# Shaping a minibinder for a DUF2262 domain-containing protein

The target is a DUF2262 domain-containing protein.

Target sequence: MFEEFYEMYEPEEQEVVALINRCIGGGYNNKGGFWQMTVVTLGMVFCDTGKVTTKEERLEWPVTDEERNSDKGWGRFQSEQICRLKIRRMKEEWAQNLMVRPWCISQVVKAHEDCPELQAILDEYHKPVVIQDAVLGELTLDKDHDVFEGEIQWCGKAVLLSLEVNAESKPSWTRARSAAKKLLADCETWDKAMRELAAKELTGLANNWLSQDEENPRNPETDPISEEELARRISMTSLSVTSGGSFTAWFDCDEMFTDHAVTVYGSLKKGLKTANIEG

Starting binder: MSSSDVLDRIAKDLYRKYRHIKGEEARRALLQRYGERMEEAYQRLFGLDITFTPEDMLKVVEEFEKR

Here is the predicted structure of the unmutated complex.
């Protein structure tokens, strides 16, 4: 049943001890007629050499429809589990475009195993990374997503701040913080421009949505949503900023687009670019 | 950027947007779009026809939230 999956992998097994991070896959392979599951690791020890890696590895295995939501599929591994596995490397002809050459899991040898080297990696992973920024406040690193999280006052309103960074590059942290500070320093000007762009690009769409809402007593032919009204009604909830100086502002739409968010994208270098609905 | 980085980037981008969206309808639409992006990436990178439903992509998001 799974022969087409395993043919992508070398027949030679290697034994490892793996520190599981998270399951990230559970897609259906239409050709083979099976579900294809993926976990990634925080660390792995290659038992034949004793080599320890902190490089994220991808480990894959197939399951049936019945197995996908069971302890053989999504439930097969828990986050931070240290387990002994037999794995097989993907064949070169399948992997030639990949930076990370994945493995398949041929056997779970031991579901739980003490491994000091992997425990040390896990302990380091759990050490919080927090920055106290004089302007932006407290920023906490989400290591899984390469994002610092915080909260700022934007035009007198508390909004969530996300700094998209390279967690392994402190210069990228500095650049994202600098970009966020520049936006915040001129927040009234940016906020007005963001609302005006969203209104310019999305008011027509808001009226189209209104016209299709038969339960709303407001008639867009006689009482349309104006650009001024849309700009007034949206409210920023969060701001995401990259180390390159680009950003996305997220606005609640006051139900003009049901539960969708309004986004405004731009950069410090080029200014505001587009507004969209997200969802 | 490698092929593996592309797949990982799609999953991270999904989560980065998902947490900013509170509405269930909007979240489902987002999950649908990112399932399609994942399908396209698998086809391009491996020649594999793999389907990712909104429910599959929700599981991906839920795995991040367990941490």
């Amino acid at each position: 049943m799974f022969e087409e999956f395993y043919e992508m992998y070398e027949p030679e097994e290697q034994e490892v001890v793996a520190l599981i991070n998270r399951c990230i896959g559970g897609g259906y392979n239409n050709k083979g007629g099976f579900w294809q599951m993926t976990v990634v690791t925080l660390g792995m020890v290659f038992c034949d050499t004793g080599k320890v890696t902190t490089k994220e590895e991808r480990l894959e295995w197939p399951v049936t429809d019945e197995e996908r939501n069971s302890d053989k599929g999504w439930g097969r591994f828990q986050s931070e589990q240290i387990c002994r596995l037999k794995i097989r490397r993907m064949k070169e002809e399948w992997a030639q475009n990949l930076m990370v050459r994945p493995w398949c899991i041929s056997q779970v040898v031991k579901a739980h195993e003490d491994c000091p080297e992997l425990q040390a990696i896990l302990d380091e992973y759990h050490k919080p990374v927090v920055i106290q920024d004089a302007v932006l406040g407290e920023l906490t690193l989400d290591k899984d997503h390469d994002v610092f999280e915080g909260e700022i006052q934007w035009c007198g309103k508390a909004v969530l701040l996300s700094l998209e960074v390279n967690a392994e590059s402190k210069p990228s942290w500095t650049r994202a913080r600098s970009a966020a500070k520049k936006l915040l320093a001129d927040c009234e000007t940016w906020d007005k421009a963001m609302r005006e762009l969203a209104a310019k690009e999305l008011t027509g769409l808001a009226n189209n949505w209104l016209s299709q809402d038969e339960e709303n007593p407001r008639n867009p032919e006689t009482d349309p949503i104006s650009e001024e009204e849309l700009a007034r009604r949206i409210s920023m909830t969060s701001l995401s900023v990259t180390s390159g100086g680009s950003f996305t502002a997220w606005f609640d739409c006051d139900e003009m687009f049901t539960d969708h968010a309004v986004t405004v994208y731009g950069s410090l270098k080029k200014g505001l670019k587009t507004a969209n609905i997200e969802g | 950027m490698s092929s593996s980085d592309v797949l990982d980037r799609i999953a991270k981008d999904l989560y980065r947007k998902y947490r900013h969206i509170k509405g269930e309808e909007a979240r489902r639409a987002l999950l649908q779009r990112y399932g399609e992006r994942m399908e396209e990436a698998y086809q391009r990178l491996f020649g594999l026809d793999i389907t990712f439903t909104p429910e599959d992509m929700l599981k991906v998001v839920e795995e991040f939230e367990k941490r």

All structures and changes in binding described here are computed predictions, not measurements.

## Helix 2 and the binder's C-terminal end

What happens when Ala26, in the binder's helix 2, changes to Gln?

Prediction: The change is expected to help and enters the baseline, the best design so far. Ala26 lay against the target's Asp259 and His260, with a backbone hydrogen bond to Asp259. Gln26 instead bonds to the backbone of target Ile277 and rests on Glu278 and Gly279. A side chain capable of hydrogen bonding may suit this polar patch better than a methyl group.

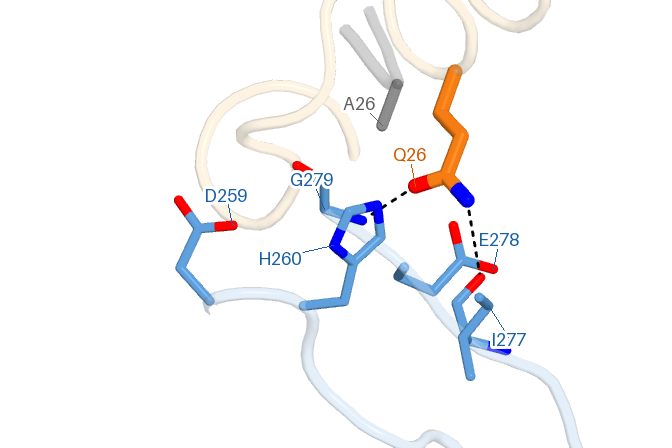
Ala26 to Gln near target Asp259, His260 and Ile277 to Gly279, with the old side chain gray, the new one orange and target residues blue. Throughout, dashed lines are the polar contacts of just the one model drawn; the text goes by what most predictions agree on, which may be fewer bonds.

How does Arg67 to Lys, at the binder's tip, fare?

Prediction: It is a predicted gain, and Lys67 is kept. Lysine retains arginine's hydrogen bonds to target Asn21 and Ser79 and its salt bridge to Asp144, but gives up the bridge to Glu80. That loss does not explain the gain, though new contacts elsewhere, including binder Lys12 against target Asp146, may contribute.

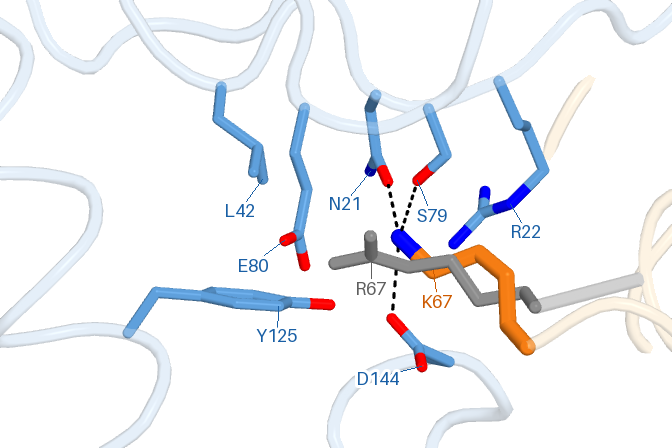
Arg67 to Lys near target Asn21, Ser79, Glu80 and Asp144.

What does Phe64 to Leu do in the binder's helix 3?

Prediction: Leucine is predicted to be advantageous and joins the baseline. Both residues sit against target Arg22 and His145, but Leu64 adds a hydrogen bond from its backbone to His145. The smaller hydrophobic group may let the helix settle closer.

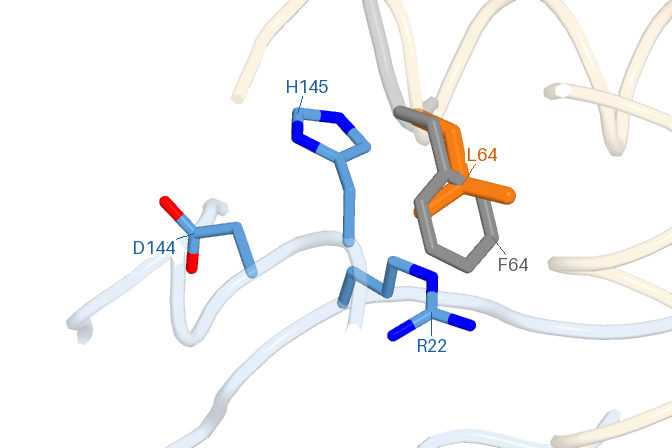
Phe64 to Leu near target Arg22, Asp144 and His145.

Next door in the binder, what follows from Glu63 to Tyr?

Prediction: A large predicted loss rules it out. Tyrosine touches target Cys23 and Trp74, as glutamate did, and even bonds to the Trp74 backbone. Farther away, binder Tyr42 and Leu45 lose contacts. The site may be particular about side-chain shape, but the local contacts do not explain the drop.

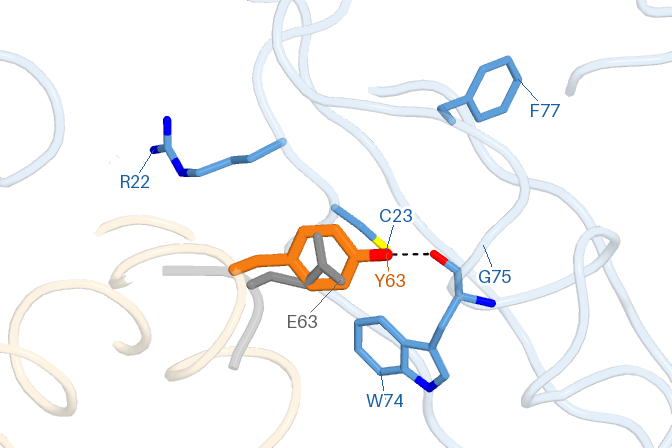
Glu63 to Tyr near target Arg22, Cys23 and Trp74.

What about Arg44 to Pro, in the binder's helix 2?

Prediction: This is expected to hurt, so Arg44 stays. Arginine only grazed target Gln96, and proline makes no lasting contact. Since proline lacks the amide hydrogen that helices use for bonding, the cost probably comes from distorting the binder.

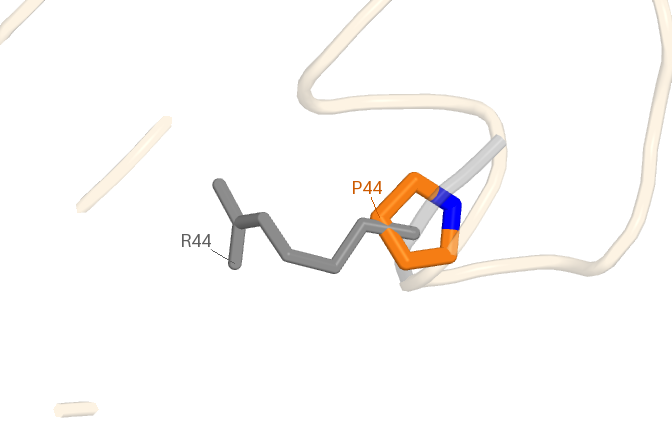
Arg44 to Pro, with no target residue near enough to show.

## The connecting loop and helix 3

How does the binder respond to Asp49 to His, in the loop between helices 2 and 3?

Prediction: The change is predicted to be tolerated, with no gain, and the baseline stands. Aspartate engaged target Asn30 through both side chain and backbone, while histidine keeps only the backbone hydrogen bonds. Those appear to be what matters here.

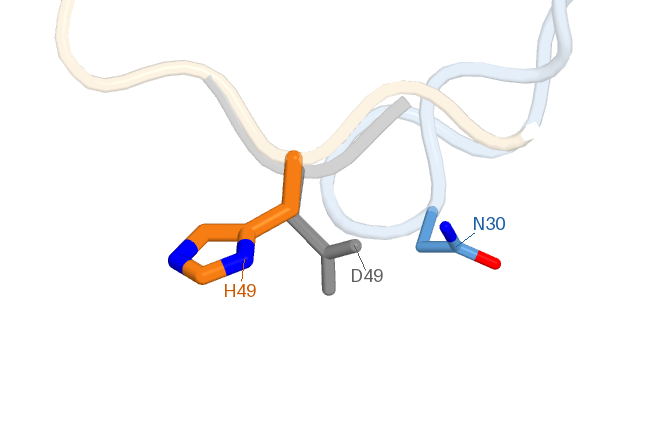
Asp49 to His beside target Asn30.

Back in helix 3, what is the effect of binder Glu63 to Asp?

Prediction: It is predicted to be highly damaging and is dropped. Aspartate keeps the charge and bonds to the backbone of target Cys23, but no longer reaches Trp74. With both a shorter and a bulkier residue faring badly, glutamate's length and flexibility seem to fit this site closely.

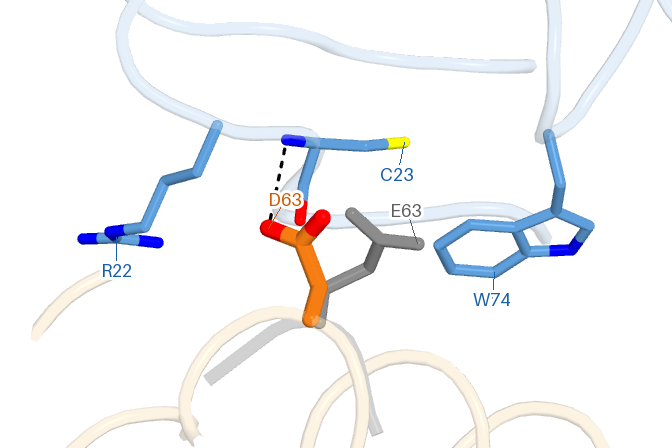
Glu63 to Asp near target Arg22, Cys23 and Trp74.

## Helix 1 and the turn after it

What comes of pairing binder Leu7 to Pro with Gly23 to Asn?

Prediction: Together they are expected to help, and both enter the baseline. Pro7, near the start of helix 1 where proline is more easily accommodated, touches target Arg58 as leucine did. In the turn, Gly23 only brushed target Gly279, whereas Asn23 nestles against Asp259 and His260 and hydrogen bonds to both. These bonds are a plausible cause, but neither change is tested alone.

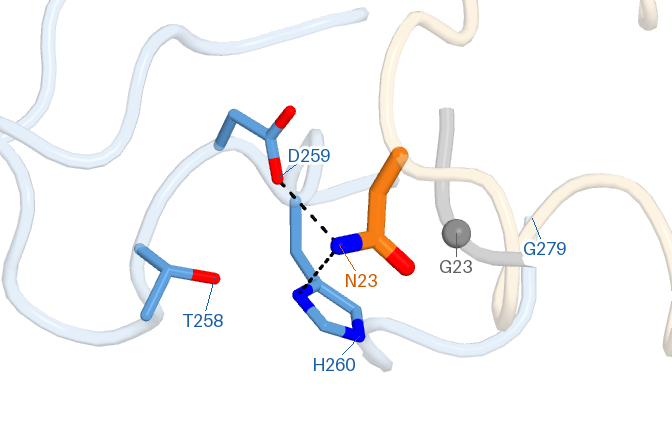
Gly23 to Asn near target Thr258, Asp259, His260 and Gly279.

What if Tyr15 to Gln and Lys17 to Ile are made together in the binder's helix 1?

Prediction: The result is a large predicted loss, and neither is kept. Tyr15 lay against target His145, and Lys17 against Trp250. The variant cannot be placed on the target with confidence, so its contacts are unknown. Losing an aromatic ring, or a long cationic chain beside tryptophan, could be responsible, but the effects cannot be separated.

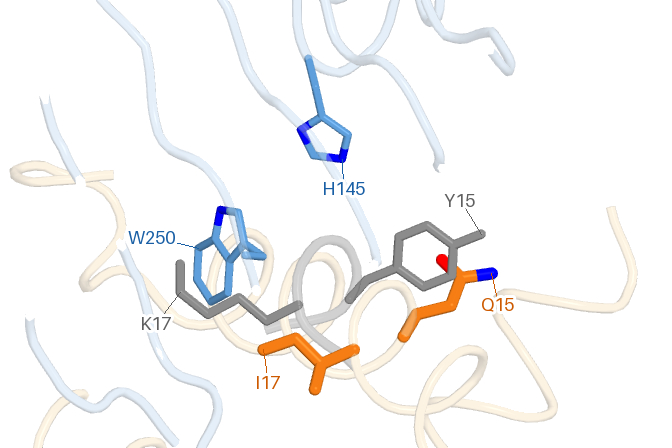
Tyr15 to Gln and Lys17 to Ile, with target His145 and Trp250.

## The loops, the N-terminus and helix 2

How does Ile50 to Tyr fare in the binder's connecting loop?

Prediction: Tyrosine is predicted to be damaging, so Ile50 remains. Isoleucine lay along the target strand at Gly27, Tyr28 and Asn29. Tyrosine keeps Gly27 but trades the others for Gln36, where it forms a hydrogen bond. A compact hydrophobic group probably fits this strand better.

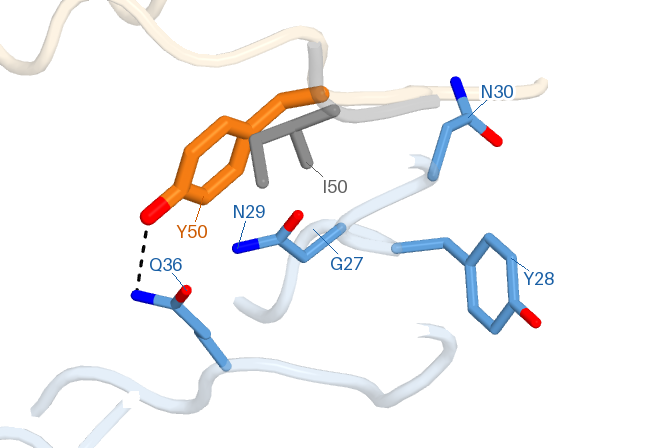
Ile50 to Tyr near target Gly27 to Asn30 and Gln36.

At the binder's N-terminus, what does Ser2 to Tyr do?

Prediction: It is expected to make little difference and is not adopted. Serine hardly met target Asn166, while Tyr2 bonds to it through the backbone and touches Ser169. Contacts from a potentially mobile chain end may be worth little.

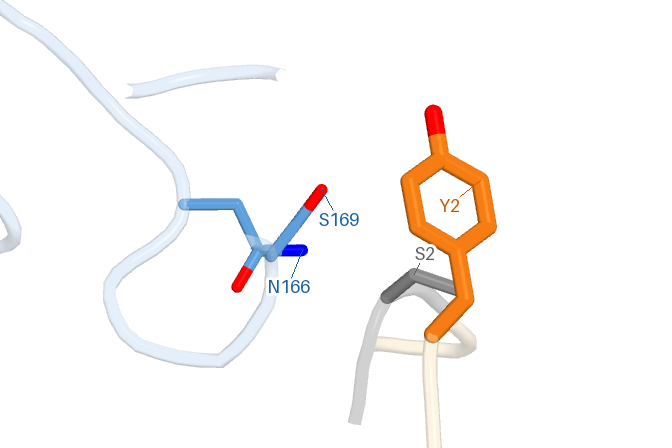
Ser2 to Tyr near target Asn166 and Ser169.

Returning to the binder's helix 2, what about Gln26 to Ser?

Prediction: Serine is predicted to be tolerated, without displacing Gln26. In this baseline, glutamine touches target His260, Ala261, Ile277 and Glu278, bonding to the backbones of Ala261 and Ile277. Serine simply hydrogen bonds to His260, which suggests that polarity matters more than reach.

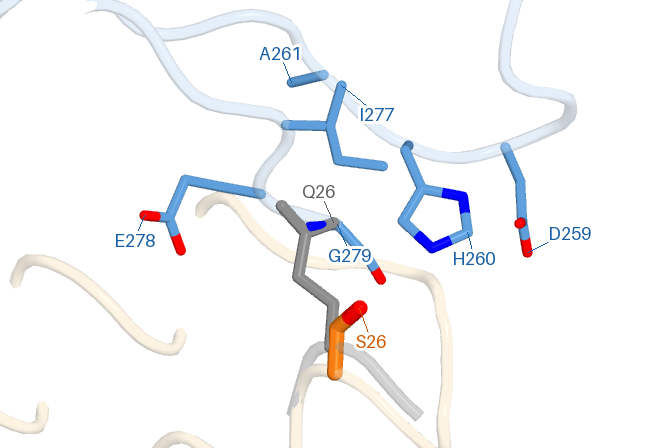
Gln26 to Ser near target His260, Ala261, Ile277 and Glu278.

Further along that helix, what follows from Tyr42 to Arg?

Prediction: This round is a predicted loss, and Tyr42 stays. Its hydrogen bond to target Arg58 gives way to one with the backbone of target Ile24, and binder Asp5 loses its salt bridge to Arg58. A positive charge near that arginine is probably unfavorable.

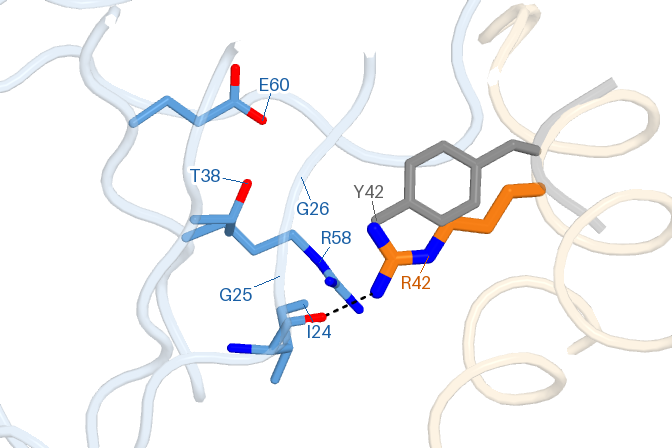
Tyr42 to Arg near target Ile24, Arg58 and Glu60.

What does Leu48 to Tyr do in the binder's connecting loop?

Prediction: The change is predicted to be neutral, leaving the baseline as it is. Leucine touched target Met8. Tyrosine also reaches Gln36, Glu60 and Met90, hydrogen bonding to Glu60. There seems to be room for a ring, but the contacts do not show why it brings no benefit.

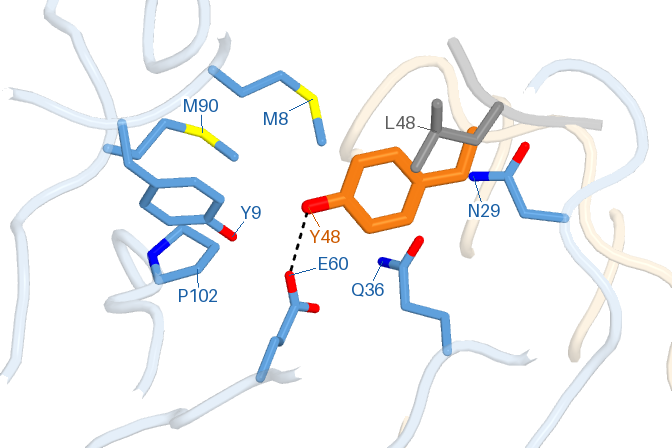
Leu48 to Tyr near target Met8, Gln36, Glu60 and Met90.

## What this target wants from a binder

The best design carries Pro7, Asn23, Gln26, Leu64 and Lys67. It has a confidently modelled interface and is predicted to bind far better than the starting binder.

Final binder: MSSSDVPDRIAKDLYRKYRHIKNEEQRRALLQRYGERMEEAYQRLFGLDITFTPEDMLKVVEELEKK

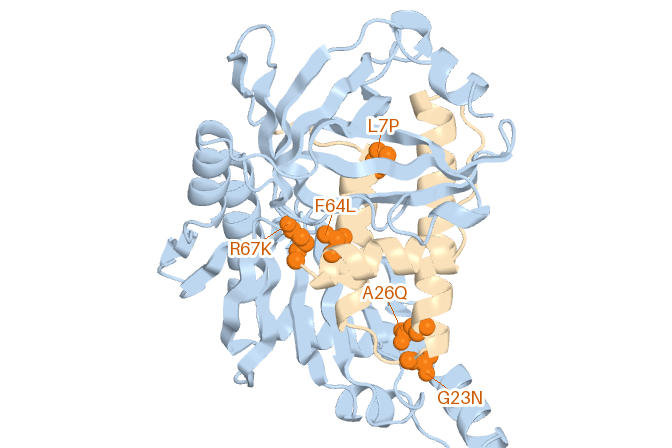
The final complex, with the target pale blue, the binder pale orange and side chains that differ from the start as orange spheres.

In the binder's helix 1, the predictions favor retaining the pair of Tyr15 and Lys17, against target His145 and Trp250. Binder Asp8, Lys12, Arg16 and Arg19 form modelled salt bridges with target Arg22, Asp146, Glu164 and Glu149, respectively, though no round tests them.

Near target His260, the predictions favor a polar side chain at binder position 26, and Asn23 when accompanied by Pro7. They also favor binder Tyr42 beside target Arg58, and compact Ile50 along the target's Gly27 to Asn29 strand. At the C-terminal end, they prefer binder Glu63 against target Trp74, Leu64 against His145 and Lys67 paired with Asp144.

Binder positions 2, 48 and 49 accept the alternatives tried. The predictions argue against proline at 44, arginine at 42, tyrosine at 50 and, especially, shortening or enlarging Glu63. An added hydrogen bond is no guarantee of a predicted gain, particularly when it disturbs existing packing.